Biochemist: Which surface of the target does this minibinder cover?

Structural biologist: A patch of strands and adjoining loops on the peptidase C-terminal archaeal/bacterial domain-containing protein from a Myxococcales bacterium. Every verdict on binding comes from a prediction of the interface, so structures and outcomes alike are computed, not measured.

Biochemist: The target sequence is MKLITRLLASPLLALLAALPGCTSSTRADSKTSANVEPAPAKSSRTEPIWLRCTEGFKPTGLLDNDIKRLARACAESLNMGPITPVHKATQSEKQPADVYTFYVPRAGDCFRVVSIGDSHIEDLDLLLRTPEGEVVAGDLTHDKFPVLPPYGPLCIDEPGMYFLEVSVFSGSGHYAVQVWGGEPAGPVPVPR

The 63-residue starting binder is MKSYEMYYYDEETKEFEMVAEGTIPLPAEDLPLEERLKILADFVEKLIEELGVNDGYVFVRLR

Modelled complex:
């Protein structure tokens, strides 16, 4: 009579105790500057590359006026056009993010998202995700006028669906958001 | 169920057109984020193909 050999399921060691993840909480040092070039090619007689287009921006609380001014500084200055309407909504720090979808029809197009909160919003955040949930861009600065990406436009290599998340980290009020885009520009024009 | 509005951007005229509206069943909130995003992406992509607007930018808002 032949003996039936039982396969032992070798429990591989669950060596999770080392927890490399807990030591890699270097997240605190991560300034969200991963999207753009490291050190800029400086141009001292023009706008410094390190300055965000939002530098010195002063919101009035009038969303339609504020988002136009922000878009002029951050998107129109790059020869981009609006590719979505201005969308206005209500959000609070106690609500899950608002999720918008947009479809990118072709590779190589570049985008920038502008947004602004009213006087009751202190901190507004933007994230852009793939359908797989990967964050491809964000602006998590402590202000109510985030621009995604903060240091320049995002040029997308893969057409398809993308998800824009808008959340309030602090405050509760109305916000406006708009996506700007177009063909990849040549050298970025310096605002006059 | 959520209401949705789908906008197509006509790059030649620089105008937005609402090409669809209706309701969409939201994925269960207890699903992982990635699974919920895939469900929404599949629905929206199907609408884009049925409407023949995959040659331009499409924006969808949920209410």

What does L to Y at binder position 40 do?

Structural biologist: L40, in the binder's helix, rests against the target's F163. The mutant ranks about level with the start, which remains the running best. Tyrosine also reaches the target's T101, but the binder shifts, and gains and losses elsewhere may cancel.

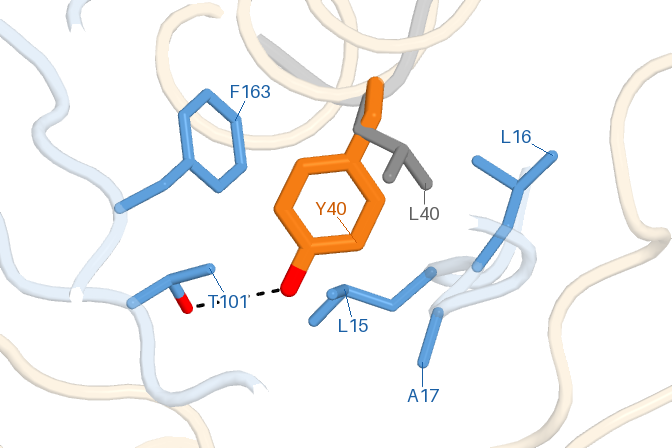
L to Y at position 40 near target T101 and F163, with the old side chain gray, the new one orange and target residues blue. Here and below, any dashes link polar atoms that lie close in one sampled model; the text goes by what most predictions agree on, which may be fewer bonds.

Biochemist: What about Y to L at position 9 with Y to K at position 57?

Structural biologist: Both binder tyrosines touch the target's I83. Y57, in a loop, also contacts target P105, D109 and F111, hydrogen bonding to D109. Predicted binding is far weaker, with no reliable placement of the binder. Losing aromatic packing is a plausible cause, but either substitution could be responsible.

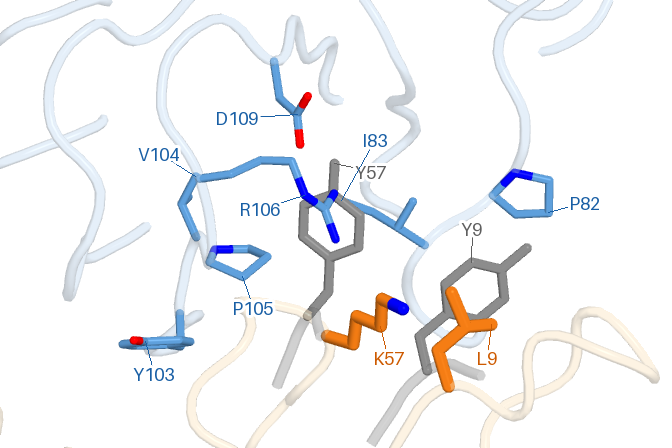
Y to L at position 9 and Y to K at position 57, overlaid on the earlier pose near target I83, P105 and D109.

Biochemist: And E to Q at position 11 with V to W at position 58?

Structural biologist: The binder's E11 forms a salt bridge with target R106, while V58, in its third strand, pairs backbones with target Y103 and lies against it. This mutant ranks far lower and has no dependable pose. The lost charge, the bulky tryptophan or both may be at fault.

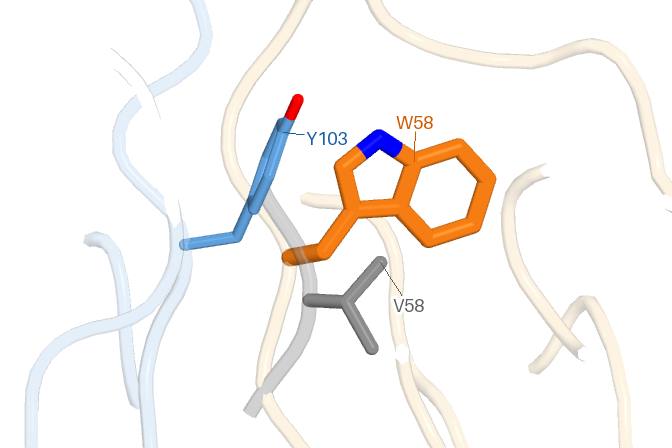
V to W at position 58 beside target Y103.

Biochemist: How does F to L at position 59 fare?

Structural biologist: F59, on that same strand, touches target T84 and Y100. The predicted effect is positive, making this the running best. Leucine keeps both contacts and adds target H87 and F102. The binder shifts, bringing its Y7 onto target H87 and V44 onto target T101, while its R61 leaves H87. The smaller, still hydrophobic side chain probably lets the strand settle better.

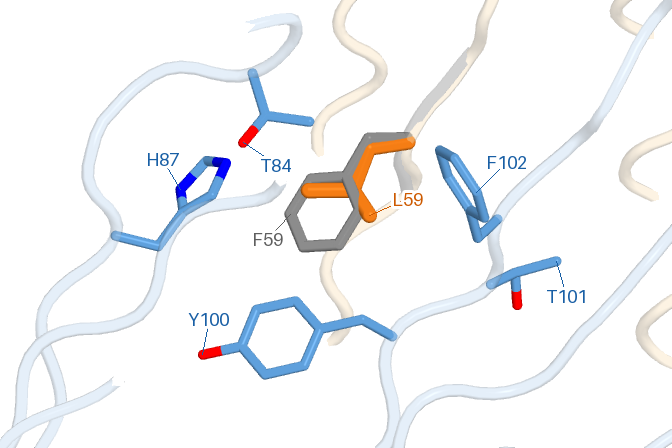
F to L at position 59 among target T84, H87, Y100 and F102.

Biochemist: What comes of E to D at position 29?

Structural biologist: This binder loop residue has no lasting contact with the target. The ranking hardly moves, and the running best stays. Aspartate keeps the charge and makes no steady contact either, which likely explains the indifference.

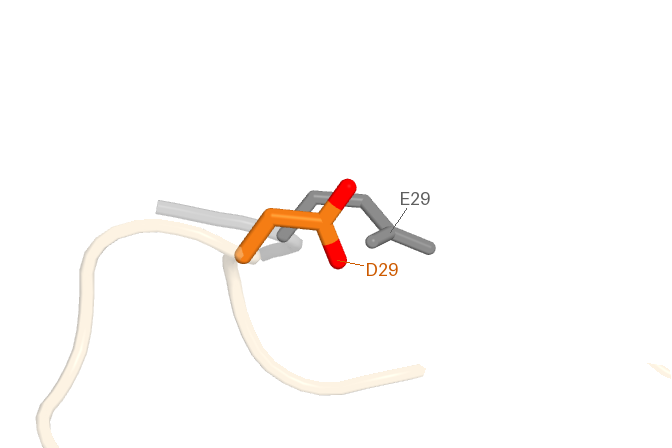
E to D at position 29, with no target residue close enough to draw.

Biochemist: Take Y to I at position 57 with V to I at position 60.

Structural biologist: Y57 now touches target F102 alongside its earlier partners, and V60 pairs backbones with target T101. The mutant is expected to be a much weaker binder, and its position is unresolved. Isoleucine lacks tyrosine's ring and hydroxyl, though this pair cannot separate that loss from added bulk at 60.

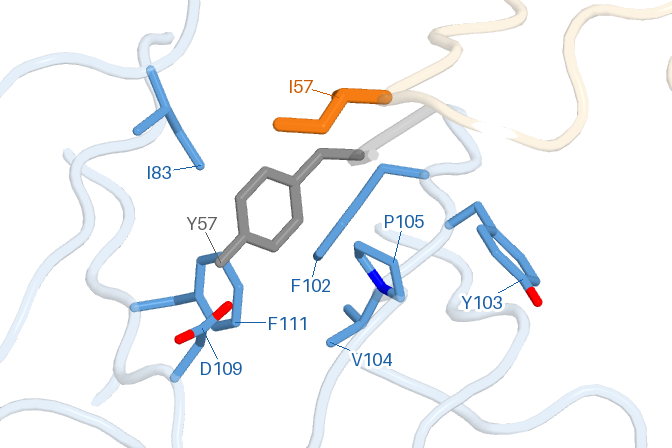
Y to I at position 57 near target I83, F102, P105, D109 and F111.

Biochemist: And N to E at position 54 with Y to P at position 57?

Structural biologist: The binder's N54 leans on target Y103 and shares a backbone hydrogen bond with it, while Y57 fills its usual site. The predicted effect is strongly negative, leaving no trustworthy pose. Proline removes the aromatic side chain and restricts the backbone, so I suspect it, without proof.

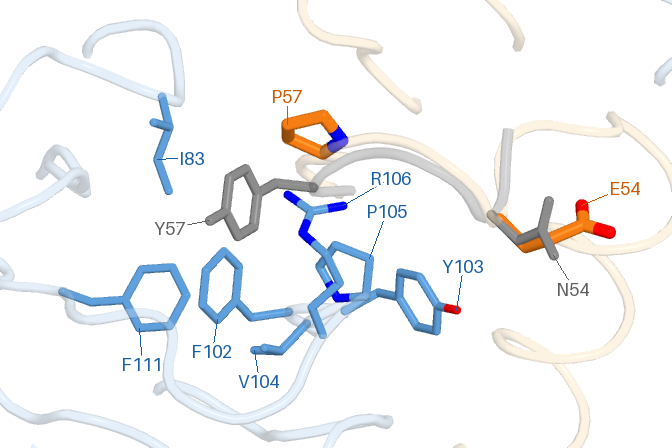
N to E at position 54 and Y to P at position 57, overlaid on the earlier pose near target I83, Y103 and P105.

Biochemist: What about V to A at position 19 with N to E at position 54?

Structural biologist: V19, in the binder's second strand, has no steady target partner, and N54 meets target Y103 as before. Predicted binding is stronger, so both substitutions join L59 in the running best. A19 grazes target K2 and I4, E54 keeps the backbone bond but loses the packing, and the binder's R61 returns to target H87. These contacts don't clearly explain the gain, and neither substitution can take sole credit.

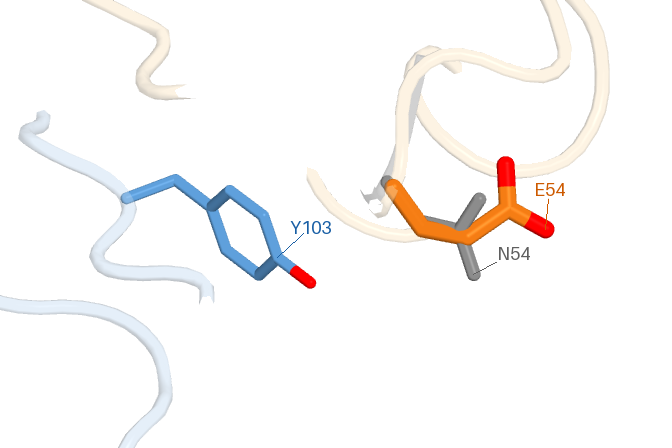
N to E at position 54 beside target Y103.

Biochemist: What does L to Y at position 40 do in this background?

Structural biologist: L40 still sits against target F163. Here the mutant ranks lower than the running best. Tyrosine only brushes target T101 and F163, and the binder shifts. Since the same substitution was neutral earlier, the larger ring's fit seems to depend on the surrounding pose.

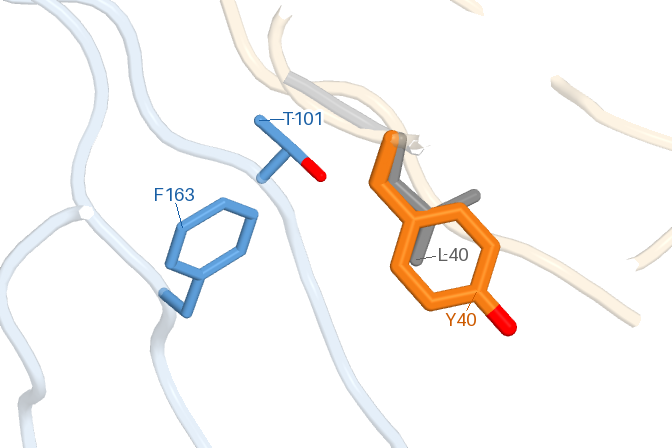
L to Y at position 40 near target T101 and F163.

Biochemist: Consider Y to W at position 7 with Y to I at position 57.

Structural biologist: Y7, in the first strand, covers target P85 and H87, while Y57 bonds to target D109 amid hydrophobic neighbors. The mutant ranks much lower, with no credible docking. Replacing Y57 is a recurring suspect, but tryptophan might also crowd its site.

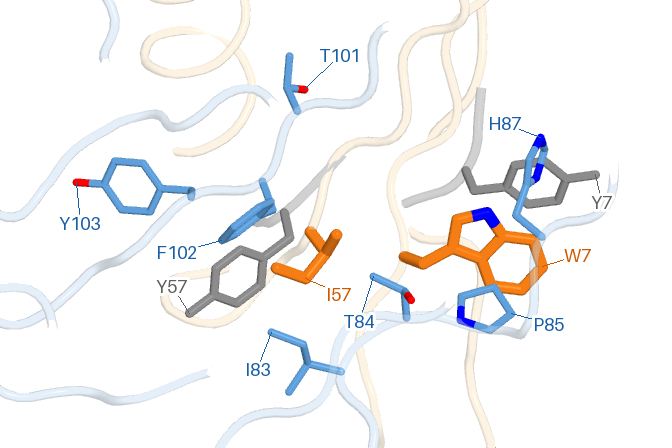
Y to W at position 7 and Y to I at position 57 near target I83, P85, H87 and F102.

Biochemist: And K to M at position 38?

Structural biologist: K38, on the helix, only skims target P131. Predicted binding is essentially unchanged, so lysine stays. Methionine settles against P131, as suits a nonpolar chain, but that contact apparently adds little.

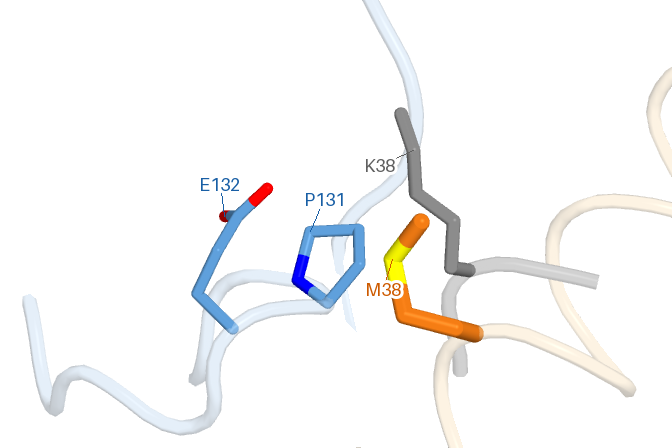
K to M at position 38 near target P131 and E132.

Biochemist: What about L to I at position 37?

Structural biologist: This helix leucine nestles against target P131 and F163. The predicted effect is sharply negative, and no convincing pose remains. The two residues are isomers, so shape is the likely issue: isoleucine branches next to the backbone, which may spoil the fit or strain the helix.

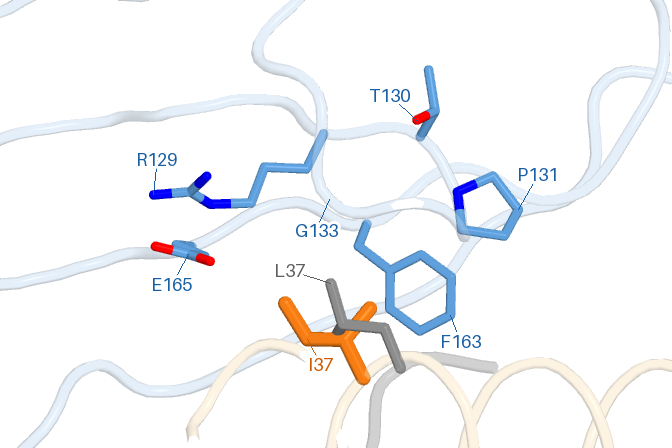
L to I at position 37 near target R129, P131 and F163.

Biochemist: What does Y to I at position 57 do alone?

Structural biologist: Y57 contacts target I83, F102, P105, D109 and F111, with its hydrogen bond to D109. Predicted binding is much weaker, and the binder cannot be placed reliably. This substitution therefore suffices for a drop like those of the earlier pairs containing it. The site probably needs the ring, the hydroxyl or both.

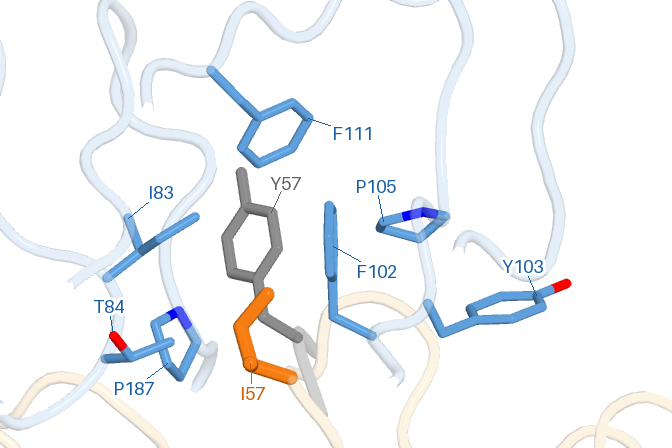
Y to I at position 57 near target I83, F102, P105 and F111.

Biochemist: How about A to I at position 41?

Structural biologist: The helix's A41 faces target P131, M161 and F163. This mutant ranks far lower. Isoleucine touches the same residues, but the binder's L33, E34 and L37 lose target R129, E132 and P131, respectively. The extra bulk seems to lever that end of the helix away.

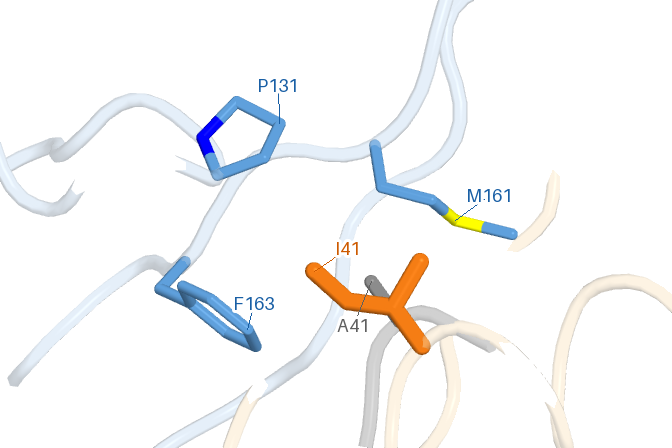
A to I at position 41 against target P131, M161 and F163.

Biochemist: And E to K at position 17 with Y to I at position 57?

Structural biologist: E17, in the second strand, makes no regular target contact, whereas Y57 occupies the site by target D109. A far weaker binder is expected, with no settled pose. Isoleucine at 57 does this alone, so we learn little about lysine.

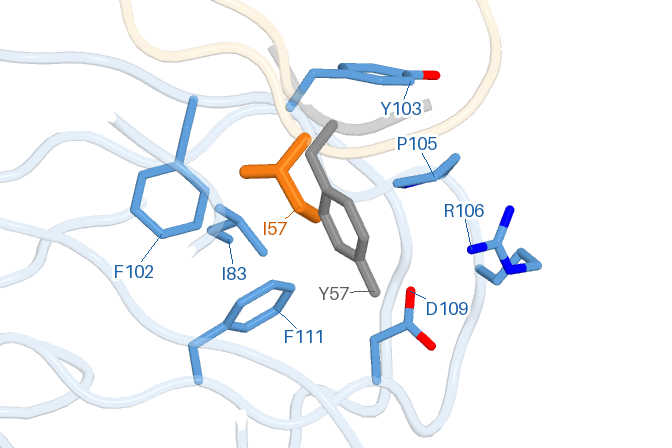
Y to I at position 57 near target I83, P105, D109 and F111.

Biochemist: What about E to K at position 17 with E to A at position 54?

Structural biologist: E17 stands clear of the target, and E54 shares a backbone bond with target Y103. The predicted effect is negative. K17 finds no steady partner and A54 keeps the bond, though the binder's R61 slips off target H87. That contact also vanishes in the neutral methionine mutant, so it explains little. Losing two negative charges may matter, but their effects cannot be separated.

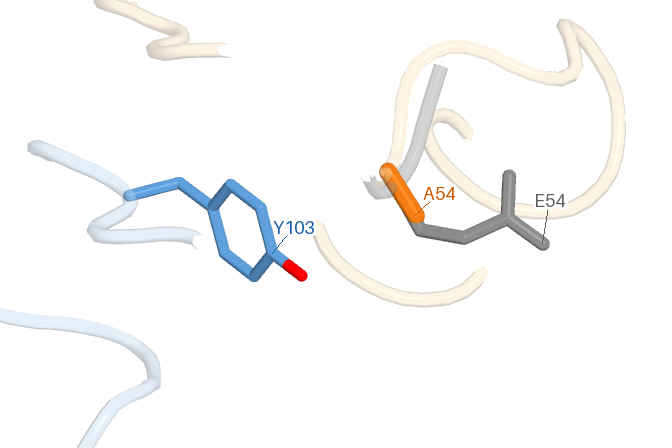
E to A at position 54 beside target Y103.

Biochemist: And G to N at position 56 with Y to I at position 57?

Structural biologist: The binder's G56 lightly touches target Y103 and P105, next to Y57 and its bond to target D109. The mutant ranks far below the running best and lacks a reliable pose. The isoleucine is enough to account for that, leaving asparagine's effect unknown.

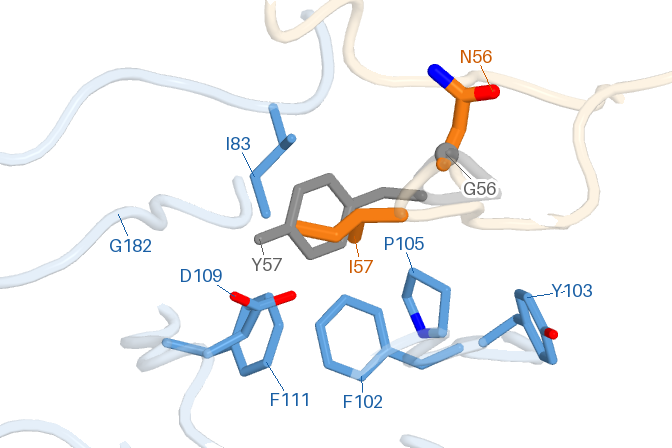
G to N at position 56 and Y to I at position 57 near target Y103, P105 and D109.

Biochemist: Which design is best overall?

Structural biologist: The one with F to L at position 59, V to A at position 19 and N to E at position 54. It ranks far higher than the start, with a confidently predicted interface.

Its sequence is MKSYEMYYYDEETKEFEMAAEGTIPLPAEDLPLEERLKILADFVEKLIEELGVEDGYVLVRLR

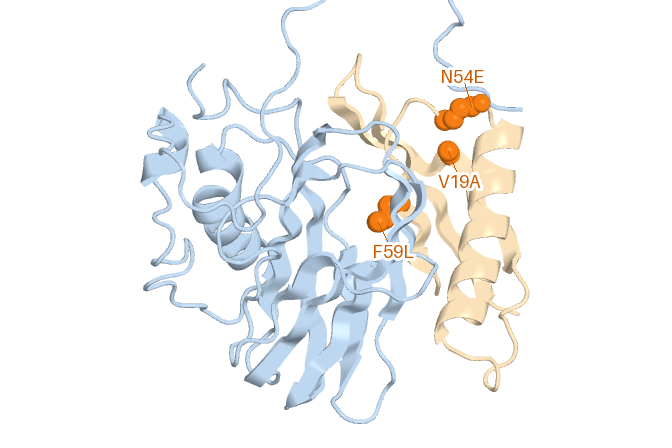
The final complex, with the target pale blue, the binder pale orange and side chains that differ from the start as orange spheres.

Biochemist: So what does this target want from a binder?

Structural biologist: The predictions favor a strand whose positions 58 and 60 pair backbones with target Y103 and T101, with tyrosine at 57 reaching target D109 and leucine rather than phenylalanine at 59. Against target P131, M161 and F163, they favor a closely fitted helix with leucines at 37 and 40 and a small alanine at 41. Alanine at 19 and glutamate at 54 are favored as a pair, while positions 29 and 38 tolerate the substitutions tried. The predictions argue against replacing Y57, branching next to the backbone at 37 and adding bulk at 41.